Nanobody substitutions against the major tail protein of Aeromicrobium

The target was the Aeromicrobium major tail protein, or possibly one domain of it: MAIKSYIVGPGSLIFGAPGSPEEMAAQITSCTATPSADVGDPVDVLSGEQLPGERTTTWVLEGNFLQDISETGITTYTLDNDGVTVPFVFIPNDVEARSLSGNVIIAATAIGGDVKARANADFEFSCVGTPALGDVAP

The starting nanobody, numbered sequentially along its chain: EVQLVESGGGLVQPGGSLRLSCVGSGRGAILDFAGWYRQAPGQEPEFLARILYSGDTDYADSVKGRFTISRDLAKSTVYLQMDYLKPEDTAVYYCNAFYIRERSFAWGQGTQVTVSS

The two are predicted to dock like this:
């Protein structure tokens, strides 16, 4: 039995708002799209029957990046676009030629950190809708 | 550079229809996948529809059943057919497209859609 796997990187993470950093992949130290399933309360009806709760799945795009507070840096980008819905493309591995695409709500990320340490920040951007995994054109 | 140009906006009465076009041009312009967004004054941009390279489509709940995205790859063009328009559909409509060769998104300048009597 052959195990099939892939290594994250080299890849890409691109956001579609104006001013998106060209070197986002160079700043990204981790990037994961994470589903979370939730099942609502069952509904009781007058007949005495019980309808099952609705299942919903939400997605977040999360990870970590090295801070860049320059005018065009990723930290500044998250601050300038806080609350804005933008499209994204995440290519975990260039060789596989598969991409995850969707829309996220950008959230401002941490600025600063320990003295004499390289600053990084966690990010967690909620997806709007379900992202799609698909092929990209050669 | 790849460029996108929207057209087809205008003034329409409630209940009417419009068809927006988004034409891509430039070196190696192939619409790998594309989407439509809109922004009303003072509002955040809203996702409306997208079409993937495969041809699969996805729509925001607010427009499902009223808006239809389609494309013509030979013409590097994406369309948004908008039916049963309401005053709340008034906004600037933007298309975007992702281009794998460029590893980037391109956006158009926007086209105004106004729904009023």
């Amino acid at each position: 039995m052959a195990i099939k796997s892939y290594i994250v990187g080299p890849g890409s993470l691109i956001f579609g708002a104006p001013g998106s950093p060209e070197e986002m992949a160079a700043q990204i130290t981790s990037c994961t799209a994470t589903p979370s399933a939730d099942v609502g309360d069952p509904v009781d009806v007058l007949s005495g029957e019980q309808l099952p709760g609705e299942r919903t799945t939400t997605w977040v795009l999360e990870g970590n990046f090295l801070q860049d507070i320059s005018e065009t840096g990723i930290t500044t980008y998250t601050l300038d676009n806080d609350g804005v819905t933008v499209p994204f493309v995440f290519i975990p591995n260039d060789v596989e030629a598969r991409s995850l695409s969707g829309n996220v709500i950008i959230a401002a990320t941490a600025i600063g950190g320990d003295v004499k340490a390289r600053a990084n920040a966690d990010f967690e951007f909620s997806c709007v809708g379900t992202p799609a995994l698909g092929d990209v054109a050669p | 550079e790849v460029q996108l140009v929207e057209s087809g906006g205008g003034l329409v009465q409630p209940g009417g229809s419009l068809r927006l076009s988004c034409v891509g041009s430039g070196r190696g312009a192939i619409l790998d996948f594309a989407g439509w967004y809109r922004q009303a004054p003072g509002q955040e941009p809203e996702f409306l529809a997208r079409i993937l390279y495969s041809g699969d489509t996805d729509y925001a709940d607010s427009v499902k059943g009223r808006f239809t995205i389609s494309r013509d790859l030979a013409k590097s063009t994406v369309y948004l057919q908008m039916d049963y328009l309401k005053p709340e559909d008034t906004a600037v409509y933007y298309c975007n497209a992702f281009y794998i060769r460029e590893r980037s998104f391109a956006w158009g300048q926007g086209t105004q859609v106004t729904v009023s009597s």

All structures and outcomes here were computed from models of the binding interface, and none was measured.

Step 1. Incorporating Asp32Ser and Asn96Arg was predicted to reduce affinity sharply. The binder's Asp32, in CDR1, had grazed target Ala137, and its Asn96, in CDR3, had grazed target Pro87. The variant had no reliable placement. A long, charged arginine may suit that proline surface poorly, but either substitution could have been responsible.

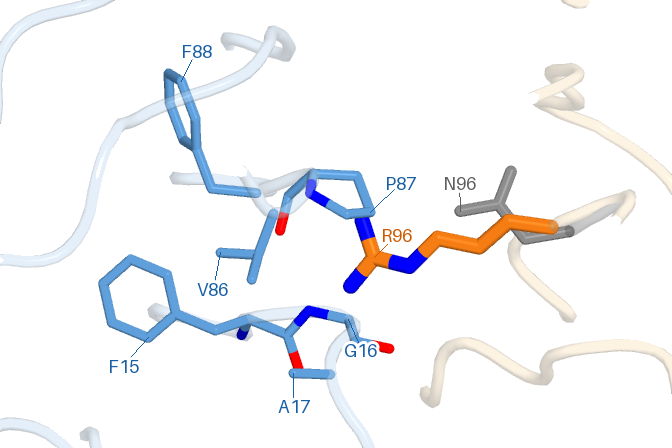
Asn96Arg laid onto the earlier pose near target Val86, Pro87 and Phe88, with the old side chain gray, the new one orange and target residues blue. Each close-up shows one of several predicted models, with close polar atoms joined by dashes; the description keeps to bonds found in a majority of the models.

Step 2. In a word, the prediction for Leu52Ala with Asn96Gly was neutral. In CDR2, Leu52 had brushed target Ser101 and Ala132, and alanine kept only the latter. Glycine gave up the light touch on Pro87. Elsewhere, binder Phe47 gained packing on target Val128, while binder Phe33 lost target Val89. The trimmed side chains probably contributed little, and the starting sequence remained the working design.

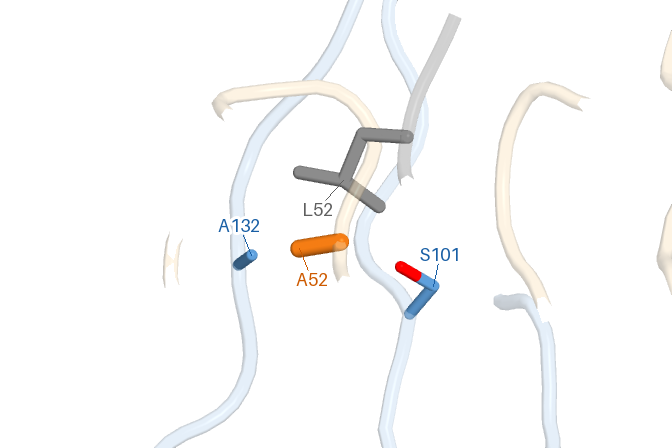
Leu52Ala beside target Ser101 and Ala132.

Step 3. With Asp58Tyr and Phe98Ile, the binder was expected to bind much less readily. Asp58, in CDR2, had only skimmed target Thr130, whereas Phe98, in CDR3, had rested on target Ile14 and Val89. No dependable complex emerged. Isoleucine is hydrophobic too, but may not cover those strand residues as a flat ring does. Its effect could not be separated from the tyrosine's.

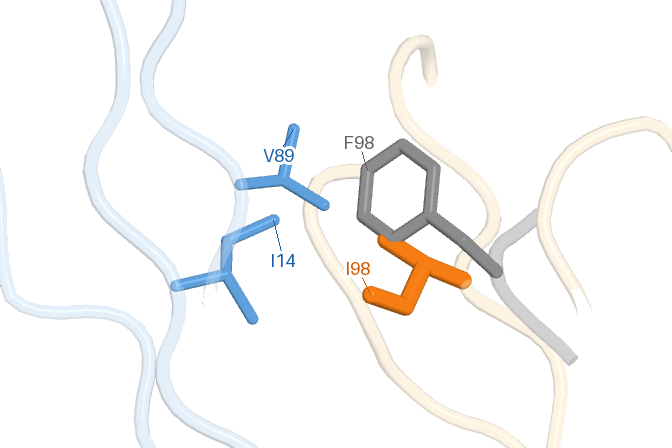
Phe98Ile beside target Ile14 and Val89.

Step 4. For the Asp32Ile variant, predicted affinity decreased relative to the working design. The aspartate had made only glancing contact with target Ala137, yet with isoleucine the binding position became uncertain. So faint a contact hardly explained the loss. Perhaps the small, polar side chain helped CDR1 hold its shape.

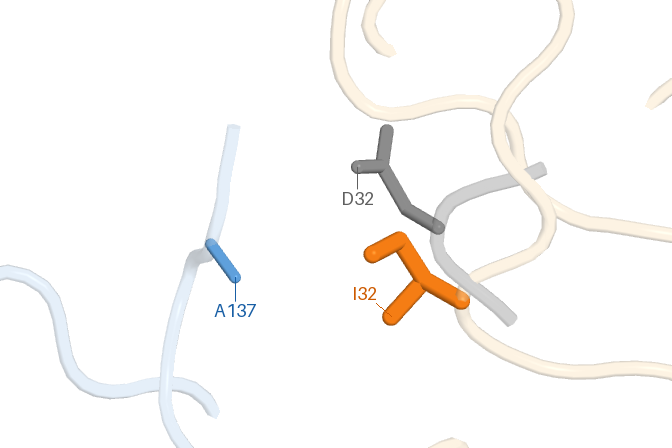
Asp32Ile beside target Ala137.

Step 5. If tested, Arg103Ser was expected to come out behind the working design. This CDR3 arginine had formed a hydrogen bond with target Ser12 and a salt bridge with target Asp94. Without it, the model could not settle on a pose. Serine lacks both the reach and the charge, so those polar links probably helped position the loop.

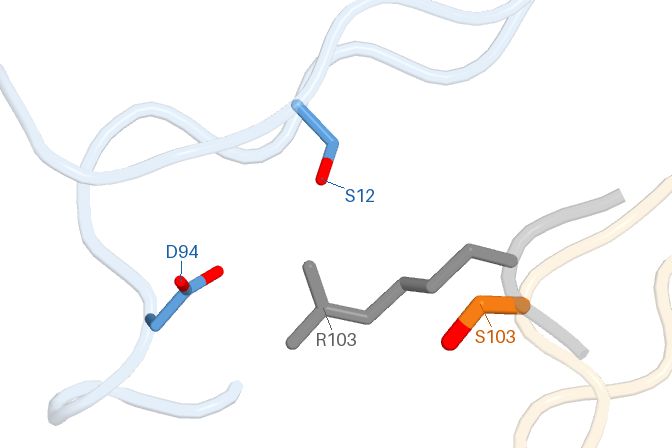
Arg103Ser laid onto the earlier pose beside target Ser12 and Asp94.

Step 6. Introducing Phe98Arg and Ile100Val was predicted to lower affinity greatly. Both CDR3 residues had covered nonpolar parts of the target, Phe98 on Ile14 and Val89, and Ile100 on Ile91, Val136 and Ala137. The variant could not be placed with confidence. Putting a charge on the first patch and shortening the side chain on the second could each have been costly.

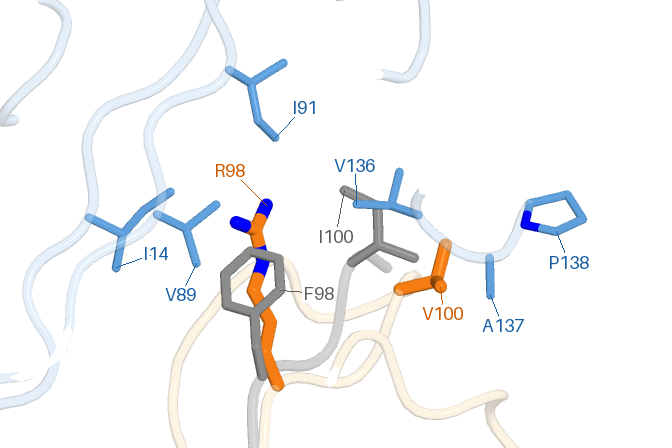
Phe98Arg and Ile100Val laid onto the earlier pose near target Ile14, Val89, Ile91, Val136 and Ala137.

Step 7. The computed verdict on Asp32Leu with Phe105Met was much worse. In CDR3, Phe105 had nestled against target Ile14, Phe15, Gly16, Pro87, Phe88 and Val89, while Asp32 had just reached Ala137. No trustworthy pose remained. Flexible methionine may fill that broad site less well than a ring, although a hydrophobic residue at binder position 32 had already fared badly alone.

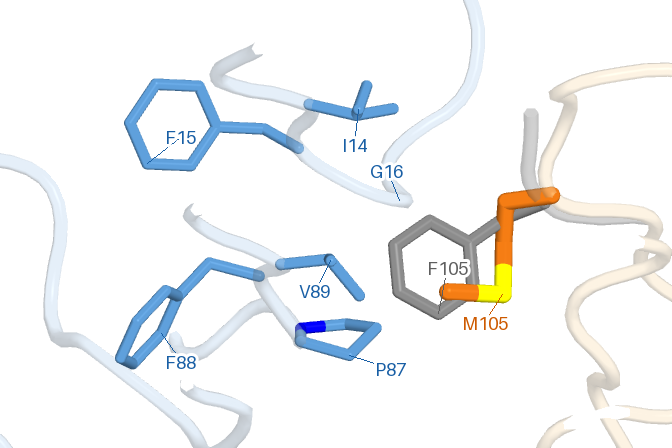
Phe105Met laid onto the earlier pose among target Ile14, Phe15, Gly16, Pro87, Phe88 and Val89.

Step 8. Given Phe98Pro, the binder was predicted to engage the target far less readily. The ring that had covered target Ile14 and Val89 was gone, and the model found no convincing arrangement. This step isolated position 98, but proline also constrains the backbone and removes its amide hydrogen, so a distorted CDR3 may have added to the lost packing.

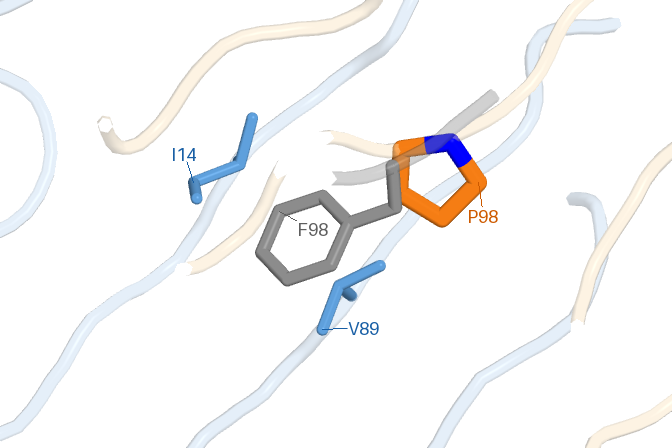
Phe98Pro beside target Ile14 and Val89.

Step 9. The Tyr53Met variant roughly matched the working design in predicted affinity. Tyr53, in CDR2, had no persistent contact with the target, while methionine lay against target Gly134. Touching a glycine presumably buried too little surface to matter, and the substitution was not kept.

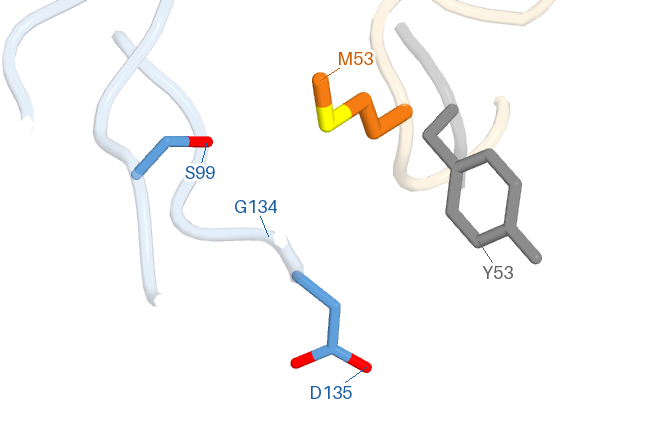
Tyr53Met, with the old binder laid onto the new pose, near target Ser99, Gly134 and Asp135.

Step 10. Put to the test, Tyr53Arg with Ile100Tyr was expected to finish ahead of the working design. Arg53 reached target Ala137, where the tyrosine had held no lasting contact. Tyr100 kept the isoleucine's target partners, Ile91, Val136 and Ala137, and its larger ring may have covered them more fully. This step could not apportion the credit, and both substitutions entered the working design.

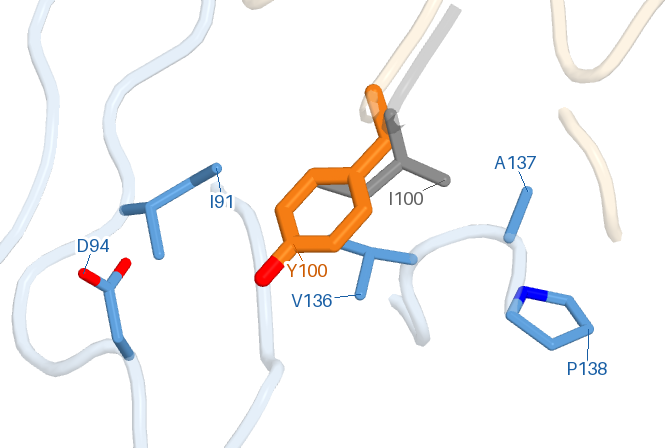
Ile100Tyr near target Ile91, Asp94, Val136, Ala137 and Pro138.

Step 11. Incorporating Arg53Trp and Phe98Ile was predicted to cut affinity steeply. Binder Arg53 had leaned on target Ala137, and binder Phe98 on target Ile14 and Val89, but the variant's placement was unreliable. Tryptophan may have been too bulky. Still, every variant lacking Phe98 had fared very poorly, which made the missing phenylalanine the likelier cause.

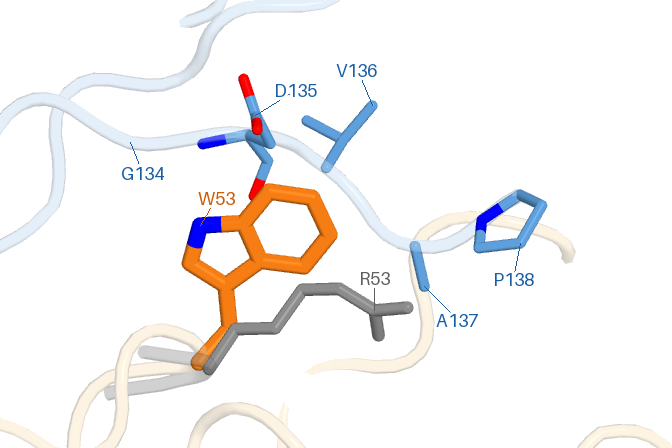
Arg53Trp laid onto the earlier pose beside the target stretch from Gly134 to Pro138.

Step 12. Summed up in a word, the prediction for Asn96Tyr was better. Where the binder's asparagine had scarcely reached target Pro87, tyrosine packed against it. Aromatic rings sit well on proline rings, and that fit probably explained the gain from this single substitution. Tyr96 joined the working design.

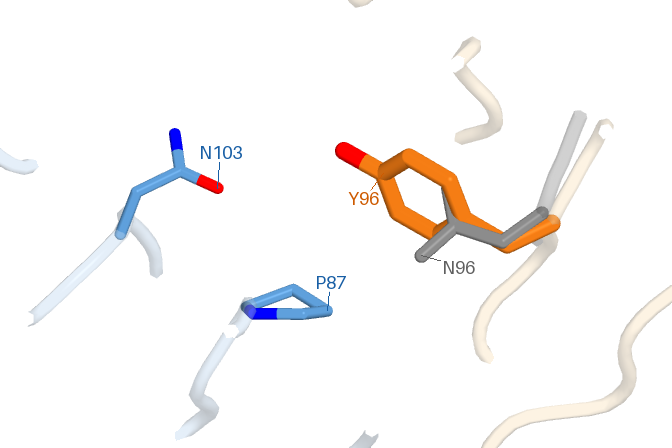
Asn96Tyr beside target Pro87 and Asn103.

Step 13. Carrying Ala34Met and Tyr99Arg, the binder was expected to bind more readily. Neither position 34 in CDR1 nor position 99 in CDR3 touched the target consistently, before or after, so the contacts offered no explanation. An indirect effect on the nanobody's core or loop shape was possible. Both were carried forward.

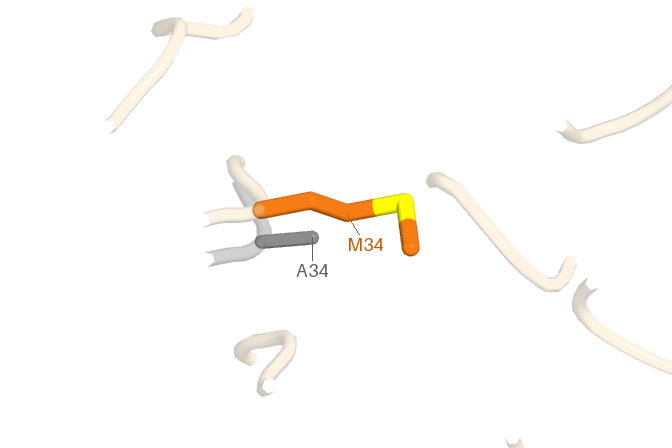
Ala34Met, with no target residue close enough to be drawn.

Step 14. For the variant with Phe33His and Arg50Asp, computed affinity fell far below that of the working design. In CDR1, Phe33 had packed on target Val89 and Ser101, whereas histidine met Pro87, Ser101 and Gly102. In CDR2, Arg50 had hydrogen-bonded to target Ser101, including its backbone, whereas aspartate bonded to target Asn103. Framework Tyr37 gained hydrogen bonds to the backbone of target Thr85 and Val86, and framework Phe47 gained packing on Thr85. The binder seemed to have shifted, with the new contacts failing to repay those lost.

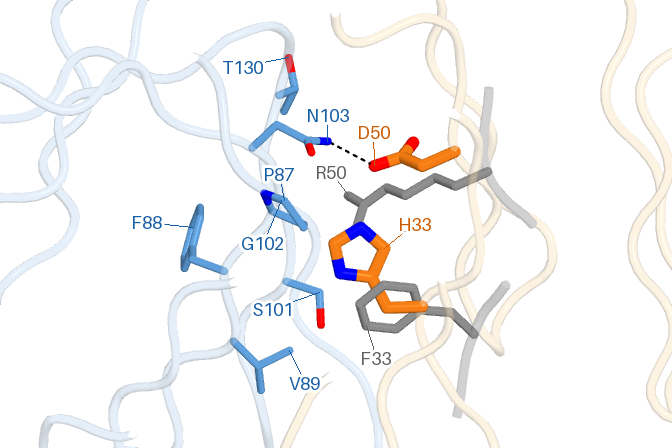
Phe33His and Arg50Asp near target Pro87, Val89, Ser101, Gly102 and Asn103.

Step 15. In a test, Tyr96Met with Arg101Ile was expected to trail the working design. Methionine lost the tyrosine's hold on target Pro87. The binder's Arg101, in CDR3, had hydrogen-bonded to the backbone of target Pro138, which isoleucine merely brushed. Binder Tyr37 also lost its packing on target Thr85 and Val86. The missing ring, the missing hydrogen-bond donor or both could have accounted for the decline.

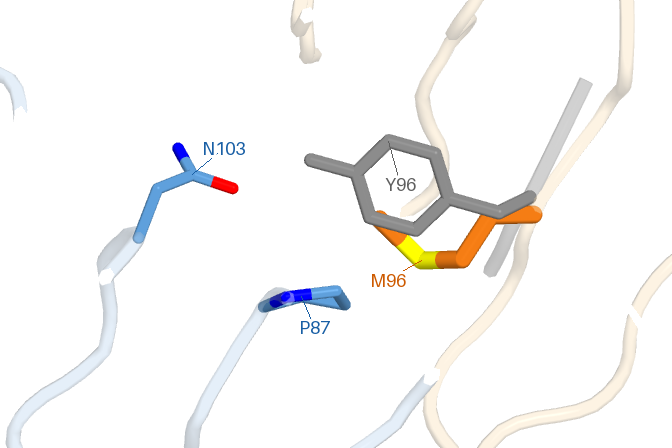
Tyr96Met beside target Pro87 and Asn103.

Step 16. Introducing Arg101Lys and Phe105Gly was predicted to weaken binding severely. Binder Arg101 had bonded to target Pro138, and Phe105 had filled the site around target Ile14, Pro87 and Val89. The model gave no credible pose. Lysine preserved the charge while glycine removed an entire side chain, so the vacated site was the stronger suspect, though neither substitution was tried alone.

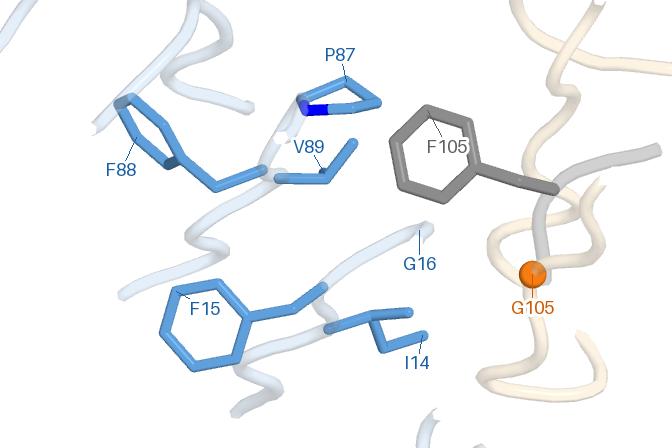
Phe105Gly among target Ile14, Phe15, Gly16, Pro87, Phe88 and Val89.

Step 17. The one-word prediction for Arg53Tyr was neutral. The restored tyrosine packed on target Ala137, as arginine had, and also on Pro138, without clear benefit. This suggested that Ile100Tyr had supplied most of the gain in step 10, although the binder had changed elsewhere since then. The working design kept Arg53.

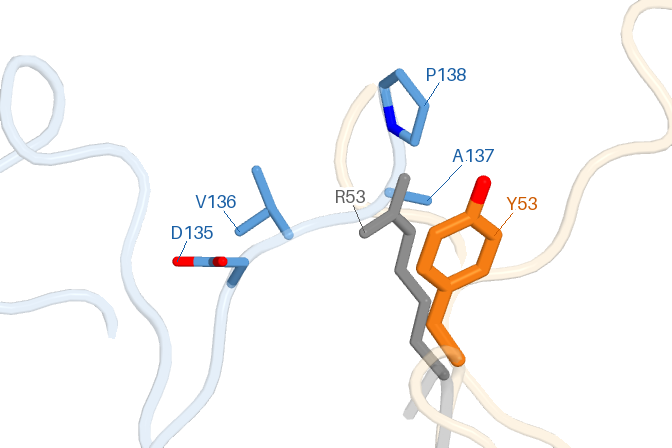
Arg53Tyr beside target Asp135, Val136, Ala137 and Pro138.

The best design overall carried Ala34Met, Tyr53Arg, Asn96Tyr, Tyr99Arg and Ile100Tyr. It had a confidently modelled interface and was predicted to bind far better than the starting nanobody: EVQLVESGGGLVQPGGSLRLSCVGSGRGAILDFMGWYRQAPGQEPEFLARILRSGDTDYADSVKGRFTISRDLAKSTVYLQMDYLKPEDTAVYYCYAFRYRERSFAWGQGTQVTVSS

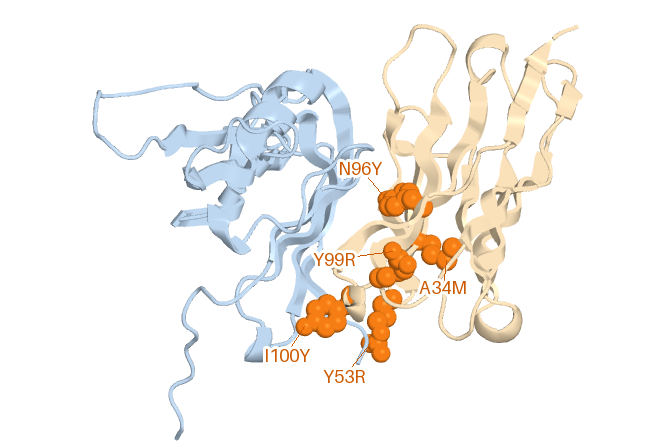
The whole final complex, with the target pale blue, the binder pale orange and the side chains that differ from the start shown as orange spheres.

What the predictions favored against this target was aromatic cover for its largely nonpolar strands. Binder Phe98 and Phe105 shared target Ile14 and Val89, Tyr96 lay on Pro87, Tyr100 on Ile91 and Val136, and Phe33 on Val89 and Ser101. Framework Tyr37, Pro45, Phe47 and Trp107 extended the interface over target Val84 to Pro87 and Asn103.

Around those rings, the predictions favored long, positively charged hydrogen-bond donors: binder Arg103 for target Ser12 and Asp94, Arg50 for target Ser101, and Arg101 for the backbone of target Pro138. Of these, only Arg103 was examined alone. They also favored keeping binder Asp32, which ended up hydrogen-bonded to the backbone of target Ala137, and the Met34 and Arg99 pair, whose benefit went unexplained. Binder position 53 accepted tyrosine, methionine or arginine, and position 52 tolerated alanine.

The predictions argued against replacing the binder's rings at 98 and 105, shortening Arg103, putting a branched hydrophobic residue at 32, or combining histidine at 33 with an acid at 50. They favored preserving the aromatic packing and its flanking arginines over simply adding contacts at the edge.